The target is a nucleotidyltransferase domain-containing protein from Cytophagia, possibly a single domain of it.

Target sequence (residues unprefixed): MTDVQAIIELAKDKLVAVYHPLAIYLFGSYAWGEPNKYSDLDFMIIVNDEDELERPESYRGYEALFGLKMATDLLINRKSDFIKRSLHRSTLHYKIYKEGIKLYGDI

Starting antibody Fv (heavy chain H: and light chain L:, each numbered sequentially): VH: QVQLQQSGPELEKPGASVKISCKASGYSFIYSIMNWVKQSHGKSLEWIGLIRAGNDITSYNQKFRGKATLTVDKSSSTAYMDLLSLTSEDSAVYFCARSDLRDLGLAYWGSGTPVTVSS VL: DIELTQSPAIMSASPGEKVTMTCSASSSVNSIHWYQQKSGTSPKRWIYDTSNLASGVPGRFSGSGSGNSYSLTISSVEAEDDATYYCQQVKDNISTFGSGTKVEIK

This is the structural model for those sequences.
Amino acid sequence: MTDVQAIIELAKDKLVAVYHPLAIYLFGSYAWGEPNKYSDLDFMIIVNDEDELERPESYRGYEALFGLKMATDLLINRKSDFIKRSLHRSTLHYKIYKEGIKLYGDI
Amino acid sequence: QVQLQQSGPELEKPGASVKISCKASGYSFIYSIMNWVKQSHGKSLEWIGLIRAGNDITSYNQKFRGKATLTVDKSSSTAYMDLLSLTSEDSAVYFCARSDLRDLGLAYWGSGTPVTVSS
Amino acid sequence: DIELTQSPAIMSASPGEKVTMTCSASSSVNSIHWYQQKSGTSPKRWIYDTSNLASGVPGRFSGSGSGNSYSLTISSVEAEDDATYYCQQVKDNISTFGSGTKVEIK
Repeated sequence: MTDVQAIIELAKDKLVAVYHPLAIYLFGSYAWGEPNKYSDLDFMIIVNDEDELERPESYRGYEALFGLKMATDLLINRKSDFIKRSLHRSTLHYKIYKEGIKLYGDI
Repeated sequence: QVQLQQSGPELEKPGASVKISCKASGYSFIYSIMNWVKQSHGKSLEWIGLIRAGNDITSYNQKFRGKATLTVDKSSSTAYMDLLSLTSEDSAVYFCARSDLRDLGLAYWGSGTPVTVSS
Repeated sequence: DIELTQSPAIMSASPGEKVTMTCSASSSVNSIHWYQQKSGTSPKRWIYDTSNLASGVPGRFSGSGSGNSYSLTISSVEAEDDATYYCQQVKDNISTFGSGTKVEIK
């Protein structure tokens, strides 16, 4: 079986190359839960408010991760949107900000 | 590769506190899910709790709430366990062990820290 | 909390014998991990996720089970298998160990 940590690091590096983000968080079962062999790797990618993003924003990320040995779920947010939503305790964004594992960068 | 180096033996008096350490190397500490396990002489293993180094989330065996406190220091890649209000029942070997990220089984173990509480 | 009951607590076996030990959970669990511990040493991961052998574990070991009933089998014991074997479960970020099965090789 392939080392999950190595897969996460590889995915992070590829996502950095695609989005040039301010930060990347790992969230979901691999950050705070009980993963199984079918669990996705969940990434939140936070970009500059000024960045030009093609729609859908995640397409280039999924393309870059093609052939990765684990399924992924990609969320891309502009910094201002992420921070605004993370102020509300009931949101996924709040949980990611408080309990996610920061793989890259700062916001 | 992955190594967990635990602090040395402790001899303490009843009522004292002790802080034992588990220094990790050979992997990125932010992925560490560090578990602590108690084994009294000649007895079975007891799970104390875990701490996730990447986000400081802890989970404790109810038996050890109020007795054990788990922390991490990311800058030194070290996990700590504080044991409070020691009694003779706390005399044991204490292991740190890192979970496998995928199955949460304890893939890597420290060599153990003996704690002896004198009567 | 989920309790894990291991049986037998102690067993003796001669080299070449097949041995089986069990781990019963008080309620259904997703999987069980097994650890081998020799006197004076740290436990070692032996079988993970019910049936996968950890690196370096001899092929004479196997694990099986589902729900609340799991077992570890040694098809033909050898002297080096003299140890205590513990099962473990993880559910809702809470973990439990069984009380262990001590295998004595004669």

The structures and binding effects described here are model predictions, so experiments might show something different.

The first round put valine in place of H:Tyr31, leucine in place of H:Gly54 and arginine in place of L:Asp92. Predicted binding was far weaker than for the starting design, which remained the baseline. In CDR-H1, the tyrosine had rested against the target's Gln5, Ile8 and Leu103 and hydrogen-bonded to Glu9, a span too wide for valine. The variant could not be placed reliably, leaving the cause unresolved.

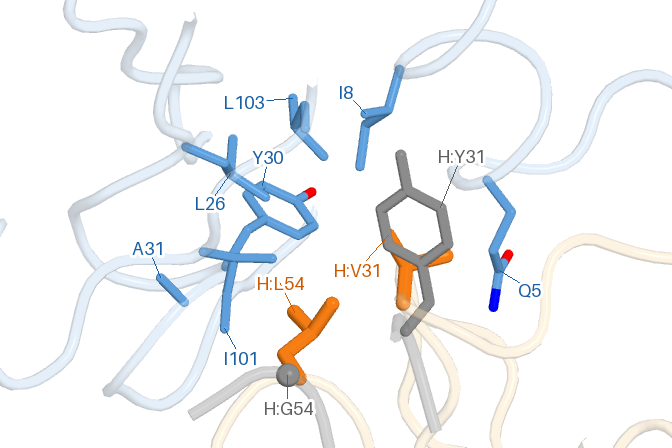
Valine at H:31 and leucine at H:54 near Gln5, Ile8, Ile101 and Leu103, with old side chains gray, new ones orange and target residues blue. Dashes in these pictures mark polar contacts in a single prediction; the discussion ignores those that don't recur across predictions.

Glutamate in place of both H:Tyr31 and L:Asp92 was strongly disfavored by the calculation. No dependable complex emerged. A carboxylate at H:31 would face Glu9 and nonpolar side chains, plausibly a poor match, while L:92, in CDR-L3, would still hold a negative charge near Glu34.

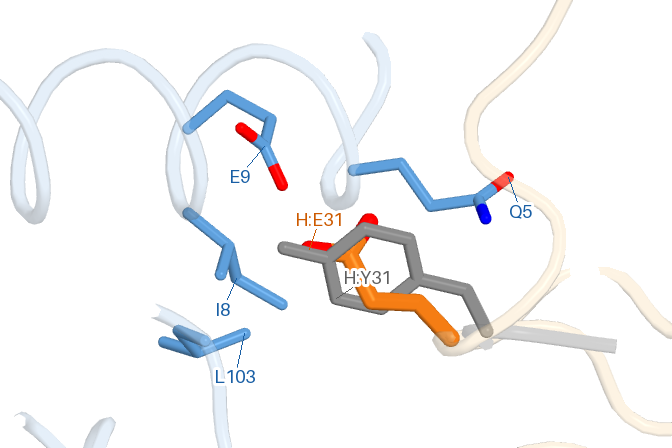
Glutamate at H:31, with Gln5, Ile8, Glu9 and Leu103.

With serine in place of H:Arg102 and histidine in place of L:Asn93, predicted affinity was essentially unchanged. The CDR-H3 arginine had leaned on Val4, which serine only grazed. Histidine preserved the backbone hydrogen bond to Glu34 and added contact with Gly33, so a small loss and a small gain may have cancelled. Neither substitution was kept.

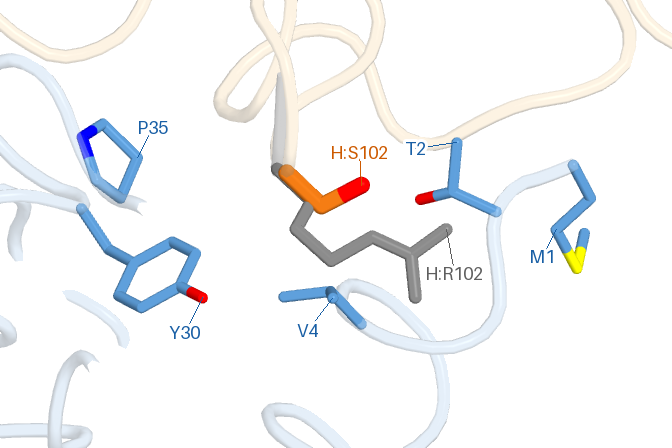
Serine at H:102, with Val4, Tyr30 and Pro35.

Next came phenylalanine in place of H:Tyr31, glutamine in place of H:Gly54 and serine in place of H:Arg102. The variant underperformed badly in silico, and its placement was uncertain. The serine had just been tolerated, which cast suspicion on the other two. H:Gly54, in CDR-H2, lay at the edge of contact with Gly100 and Ile101, where a side chain might crowd the target or strain the loop.

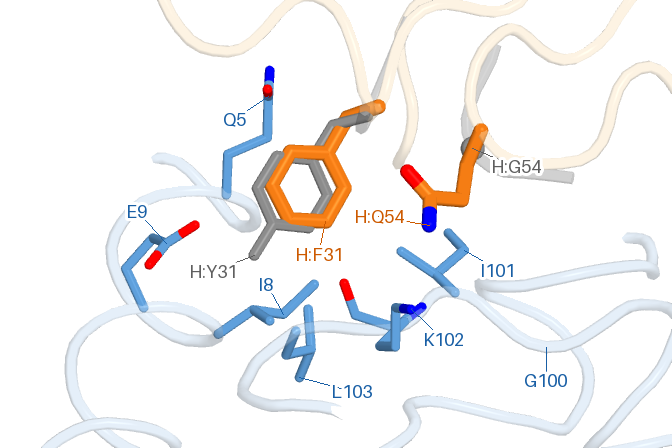
Phenylalanine at H:31 and glutamine at H:54, with Gln5, Ile8, Gly100 and Ile101.

Leucine in place of H:Ile30, threonine in place of H:Tyr31 and glutamine in place of H:Asn55 gave much lower predicted affinity. Leucine largely let go of Ile101. Threonine held Gln5 and Ile8 but not Glu9 or Leu103. The asparagine had hydrogen-bonded to the backbone of Ala31 and Glu99, and the longer glutamine kept only the Ala31 bond. Nearby, H:Arg52 lost Trp32 and H:Ile57 lost Glu99, suggesting that CDR-H2 had loosened.

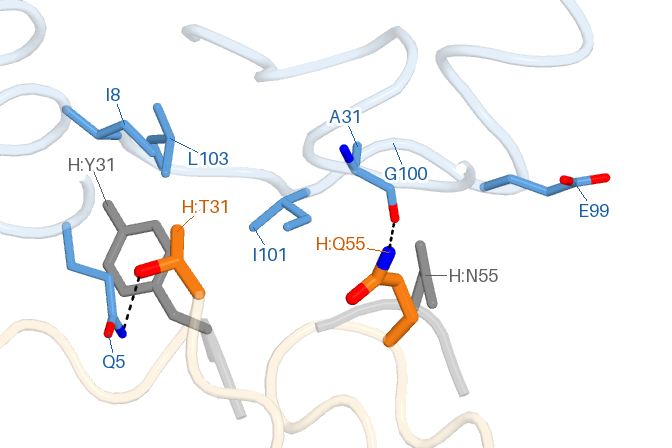
Threonine at H:31 and glutamine at H:55, with Gln5, Ile8, Ala31 and Glu99.

Glycine in place of H:Tyr31, together with alanine in place of H:Arg98, left predicted binding far weaker. These substitutions removed the ring covering Ile8 and Leu103 and the arginine's hydrogen bond to Gln5. Without a trustworthy structure, their separate costs could not be judged.

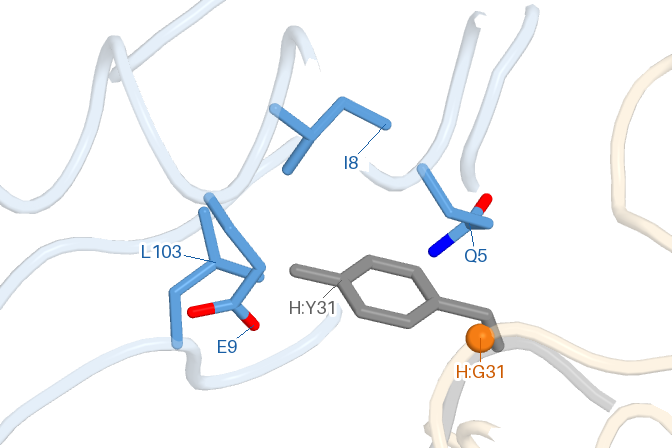
Glycine at H:31, with Gln5, Ile8, Glu9 and Leu103.

Phenylalanine in place of H:Tyr31 and glycine in place of L:Val90 performed about as well as the baseline in silico and were not retained. Phenylalanine covered the same residues as tyrosine without bonding to Glu9, so the hydroxyl appeared dispensable. Glycine gave up only a marginal contact with Glu34. By inference, H:Gln54 became the main suspect in the fourth round.

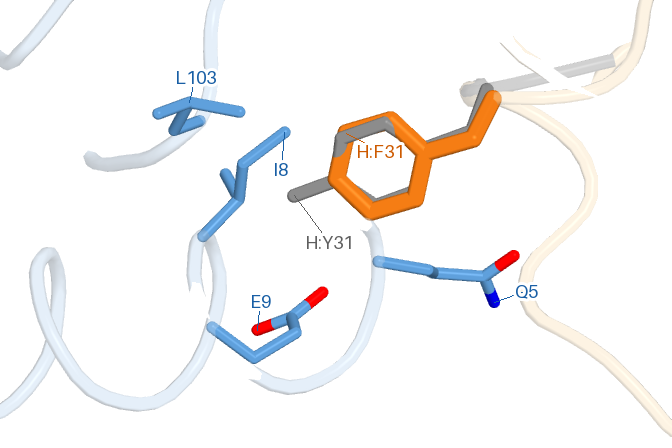
Phenylalanine at H:31, with Gln5, Ile8, Glu9 and Leu103.

The eighth round put methionine in place of H:Leu101 and lysine in place of L:Val90. Predicted affinity was higher, and this became the baseline. Leucine had lain against Val4 and Gln5, whereas the longer, more flexible methionine reached Ile8 and Tyr30, good partners for a nonpolar side chain. H:Ile57 also gained contact with Trp32. Lysine only skirted Glu34, though its charge may have helped from a distance.

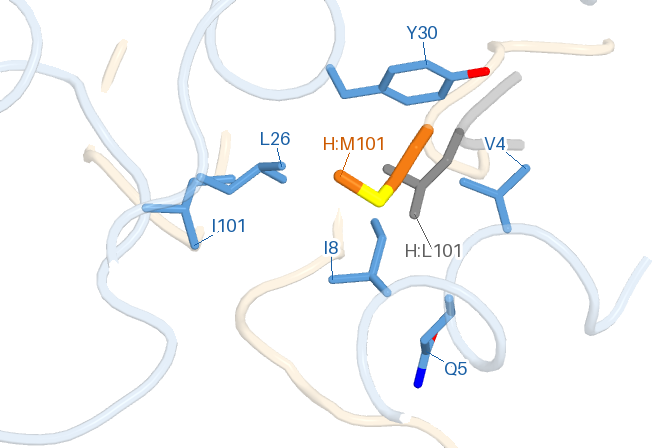
Methionine at H:101, with Val4, Gln5, Ile8 and Tyr30.

Lysine in place of H:Ile30, glutamate in place of H:Arg98 and glycine in place of L:Lys91 were disfavored by the calculation. The new lysine formed a salt bridge with Glu9, but the glutamate found no lasting partner, and H:Arg102 lost its hold on Tyr30 and Lys37. The other two substitutions also made the binder more negative near an acidic surface, which may have outweighed the bridge.

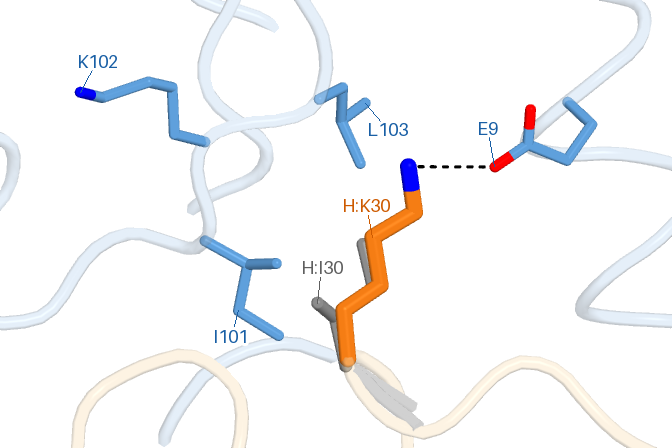
Lysine at H:30, with Glu9, Ile101, Lys102 and Leu103.

With serine in place of H:Arg52 and glutamine in place of H:Asn55, predicted binding became much weaker. The arginine had lain along Trp32 and hydrogen-bonded to the backbone of Gly33, a reach serine lacks. No reliable binding arrangement was found, but glutamine at H:55 had now featured in two large losses. Backbone partners cannot easily move, so side-chain length probably mattered here.

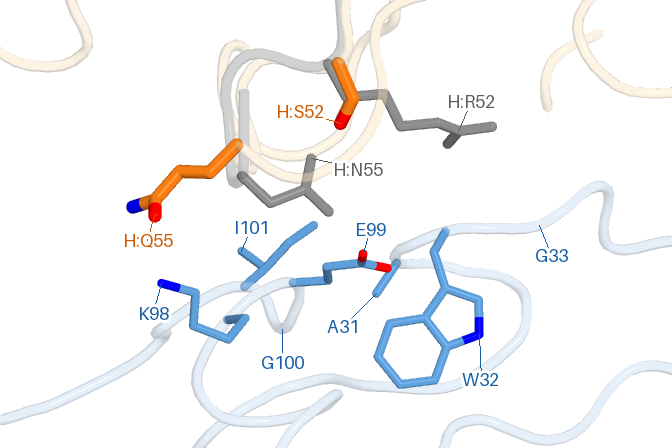
Serine at H:52 and glutamine at H:55, laid onto the earlier design's pose, with Ala31, Trp32, Gly33 and Glu99.

Serine in place of H:Arg102 and alanine in place of L:Lys90 lowered predicted affinity. In this baseline the arginine contacted Val4, Tyr30 and Lys37, so serine surrendered more than it had in the third round. Alanine also removed the positive charge near Glu34, and either loss could have been responsible.

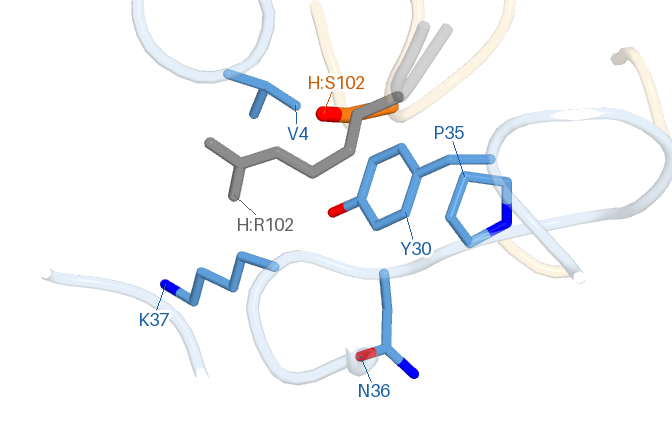
Serine at H:102, with Val4, Tyr30, Pro35 and Lys37.

A variant with leucine in place of both H:Tyr31 and H:Arg102 outperformed the baseline in silico and replaced it. H:Leu31 gave up Glu9 but nestled against Gln5, Ile8 and Ile101, with a backbone hydrogen bond to Gln5. H:Leu102 kept the arginine's partners, added Pro35 and Asn36, and brought no positive charge to Lys37. Both sites seemed to suit hydrophobic bulk, although neither substitution was tested alone.

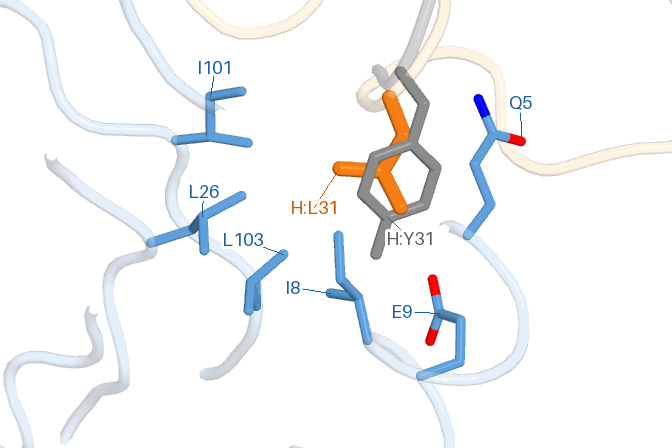
Leucine at H:31, with Gln5, Ile8, Ile101 and Leu103.

Alanine in place of H:Gly54 and serine in place of H:Leu102 made predicted binding far weaker, with no well-defined complex. Serine would have given up most of the leucine's contact around Val4, Tyr30 and Pro35. Yet serine there had been tolerated before, while every replacement of H:Gly54 had accompanied a large loss, hinting that even a methyl group was too much.

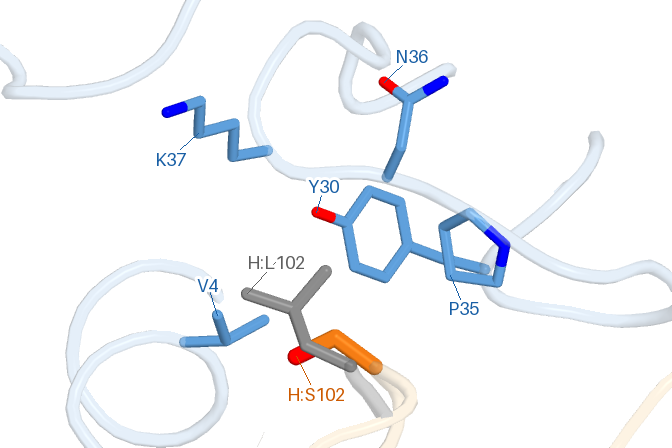
Serine at H:102, with Val4, Tyr30, Pro35, Asn36 and Lys37.

Glycine in place of H:Arg98, with serine in place of both L:Asp92 and L:Asn93, was favored by the calculation and became the baseline. The serines kept the backbone hydrogen bonds to Glu34, while the aspartate's presumably repulsive charge disappeared. Glycine lost the bond to Gln5, but H:Ser28 gained one, and H:Gly26 paired its backbone with that of Met1. These changes may have outweighed the contacts lost by H:Ile30 and between H:Met101 and Ile8.

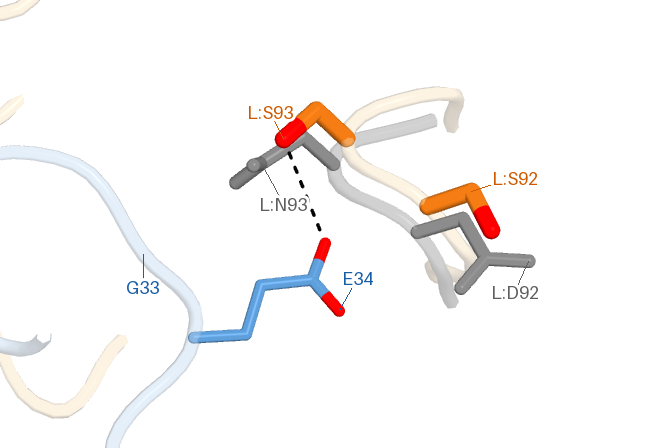
Serines at L:92 and L:93, with Gly33 and Glu34.

Arginine in place of H:Ile57 and aspartate in place of L:Lys90 underperformed by a wide margin in silico. The arginine stayed against Trp32 and formed a salt bridge with Glu99. Aspartate, however, put negative charge back in the vicinity of Glu34, and H:Asp100 and H:Tyr108 lost contacts near the target's N terminus. Repulsion or a shifted fit may have cost more than the bridge supplied.

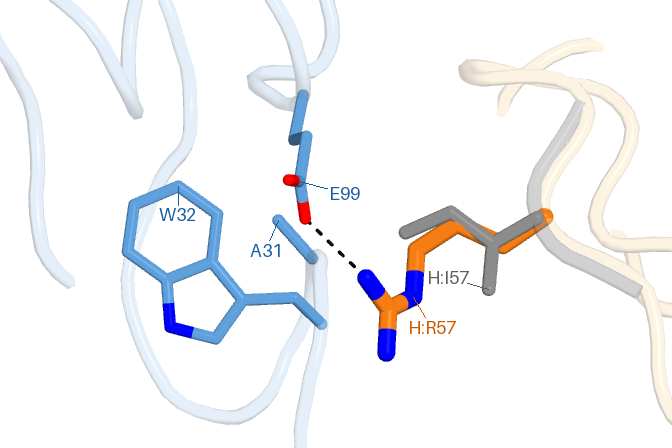
Arginine at H:57, with Ala31, Trp32 and Glu99.

Threonine in place of H:Asp100 and valine in place of H:Tyr108 left predicted affinity about level, so the baseline stood. The aspartate had hydrogen-bonded to Thr2 and touched Val4 and Gln5, and the tyrosine had rested on Thr2. Threonine met Met1 instead, as did H:Tyr27, while valine hardly reached the target. The N terminus seemed to accept more than one arrangement.

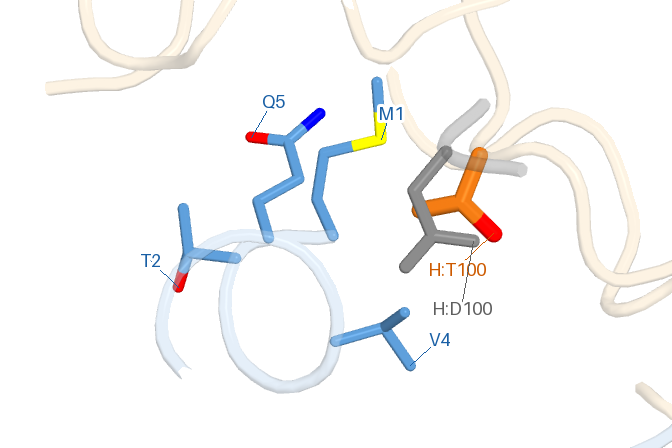
Threonine at H:100, with Met1, Thr2, Val4 and Gln5.

The best design came from the fourteenth round, with a confidently modelled interface and far stronger predicted binding than the start. It carried H:Leu31, H:Gly98, H:Met101, H:Leu102, L:Lys90, L:Ser92 and L:Ser93.

Its sequence: VH: QVQLQQSGPELEKPGASVKISCKASGYSFILSIMNWVKQSHGKSLEWIGLIRAGNDITSYNQKFRGKATLTVDKSSSTAYMDLLSLTSEDSAVYFCAGSDMLDLGLAYWGSGTPVTVSS VL: DIELTQSPAIMSASPGEKVTMTCSASSSVNSIHWYQQKSGTSPKRWIYDTSNLASGVPGRFSGSGSGNSYSLTISSVEAEDDATYYCQQKKSSISTFGSGTKVEIK

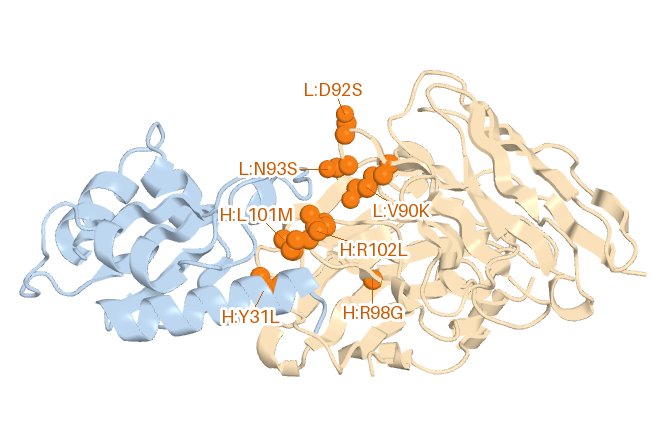
The whole final complex, with the target pale blue, the binder pale orange and side chains that differ from the start as orange spheres.

Against this target, the predictions favor sizeable hydrophobic side chains in two areas. One is H:31, where leucine covered Gln5, Ile8, Ile101 and Leu103 and aromatic rings were also accepted. The other is CDR-H3, with methionine at H:101 against Tyr30 and leucine at H:102 among Val4, Tyr30, Pro35 and Asn36. They favor leaving CDR-H2 intact: arginine at H:52 along Trp32, glycine at H:54, asparagine at H:55 for the backbone of Ala31 and Glu99, and isoleucine at H:57. Near Glu34, they favor small neutral residues at L:92 and L:93, which bond through the backbone, and probably lysine at L:90. Contacts with the N terminus look more adaptable.

The calculations argue against small or acidic residues at H:31, any side chain at H:54, a longer one at H:55 and negative charge near Glu34. New salt bridges to Glu9 or Glu99 did not rescue the variants carrying them. Because every round combined substitutions, each of these preferences remains an inference.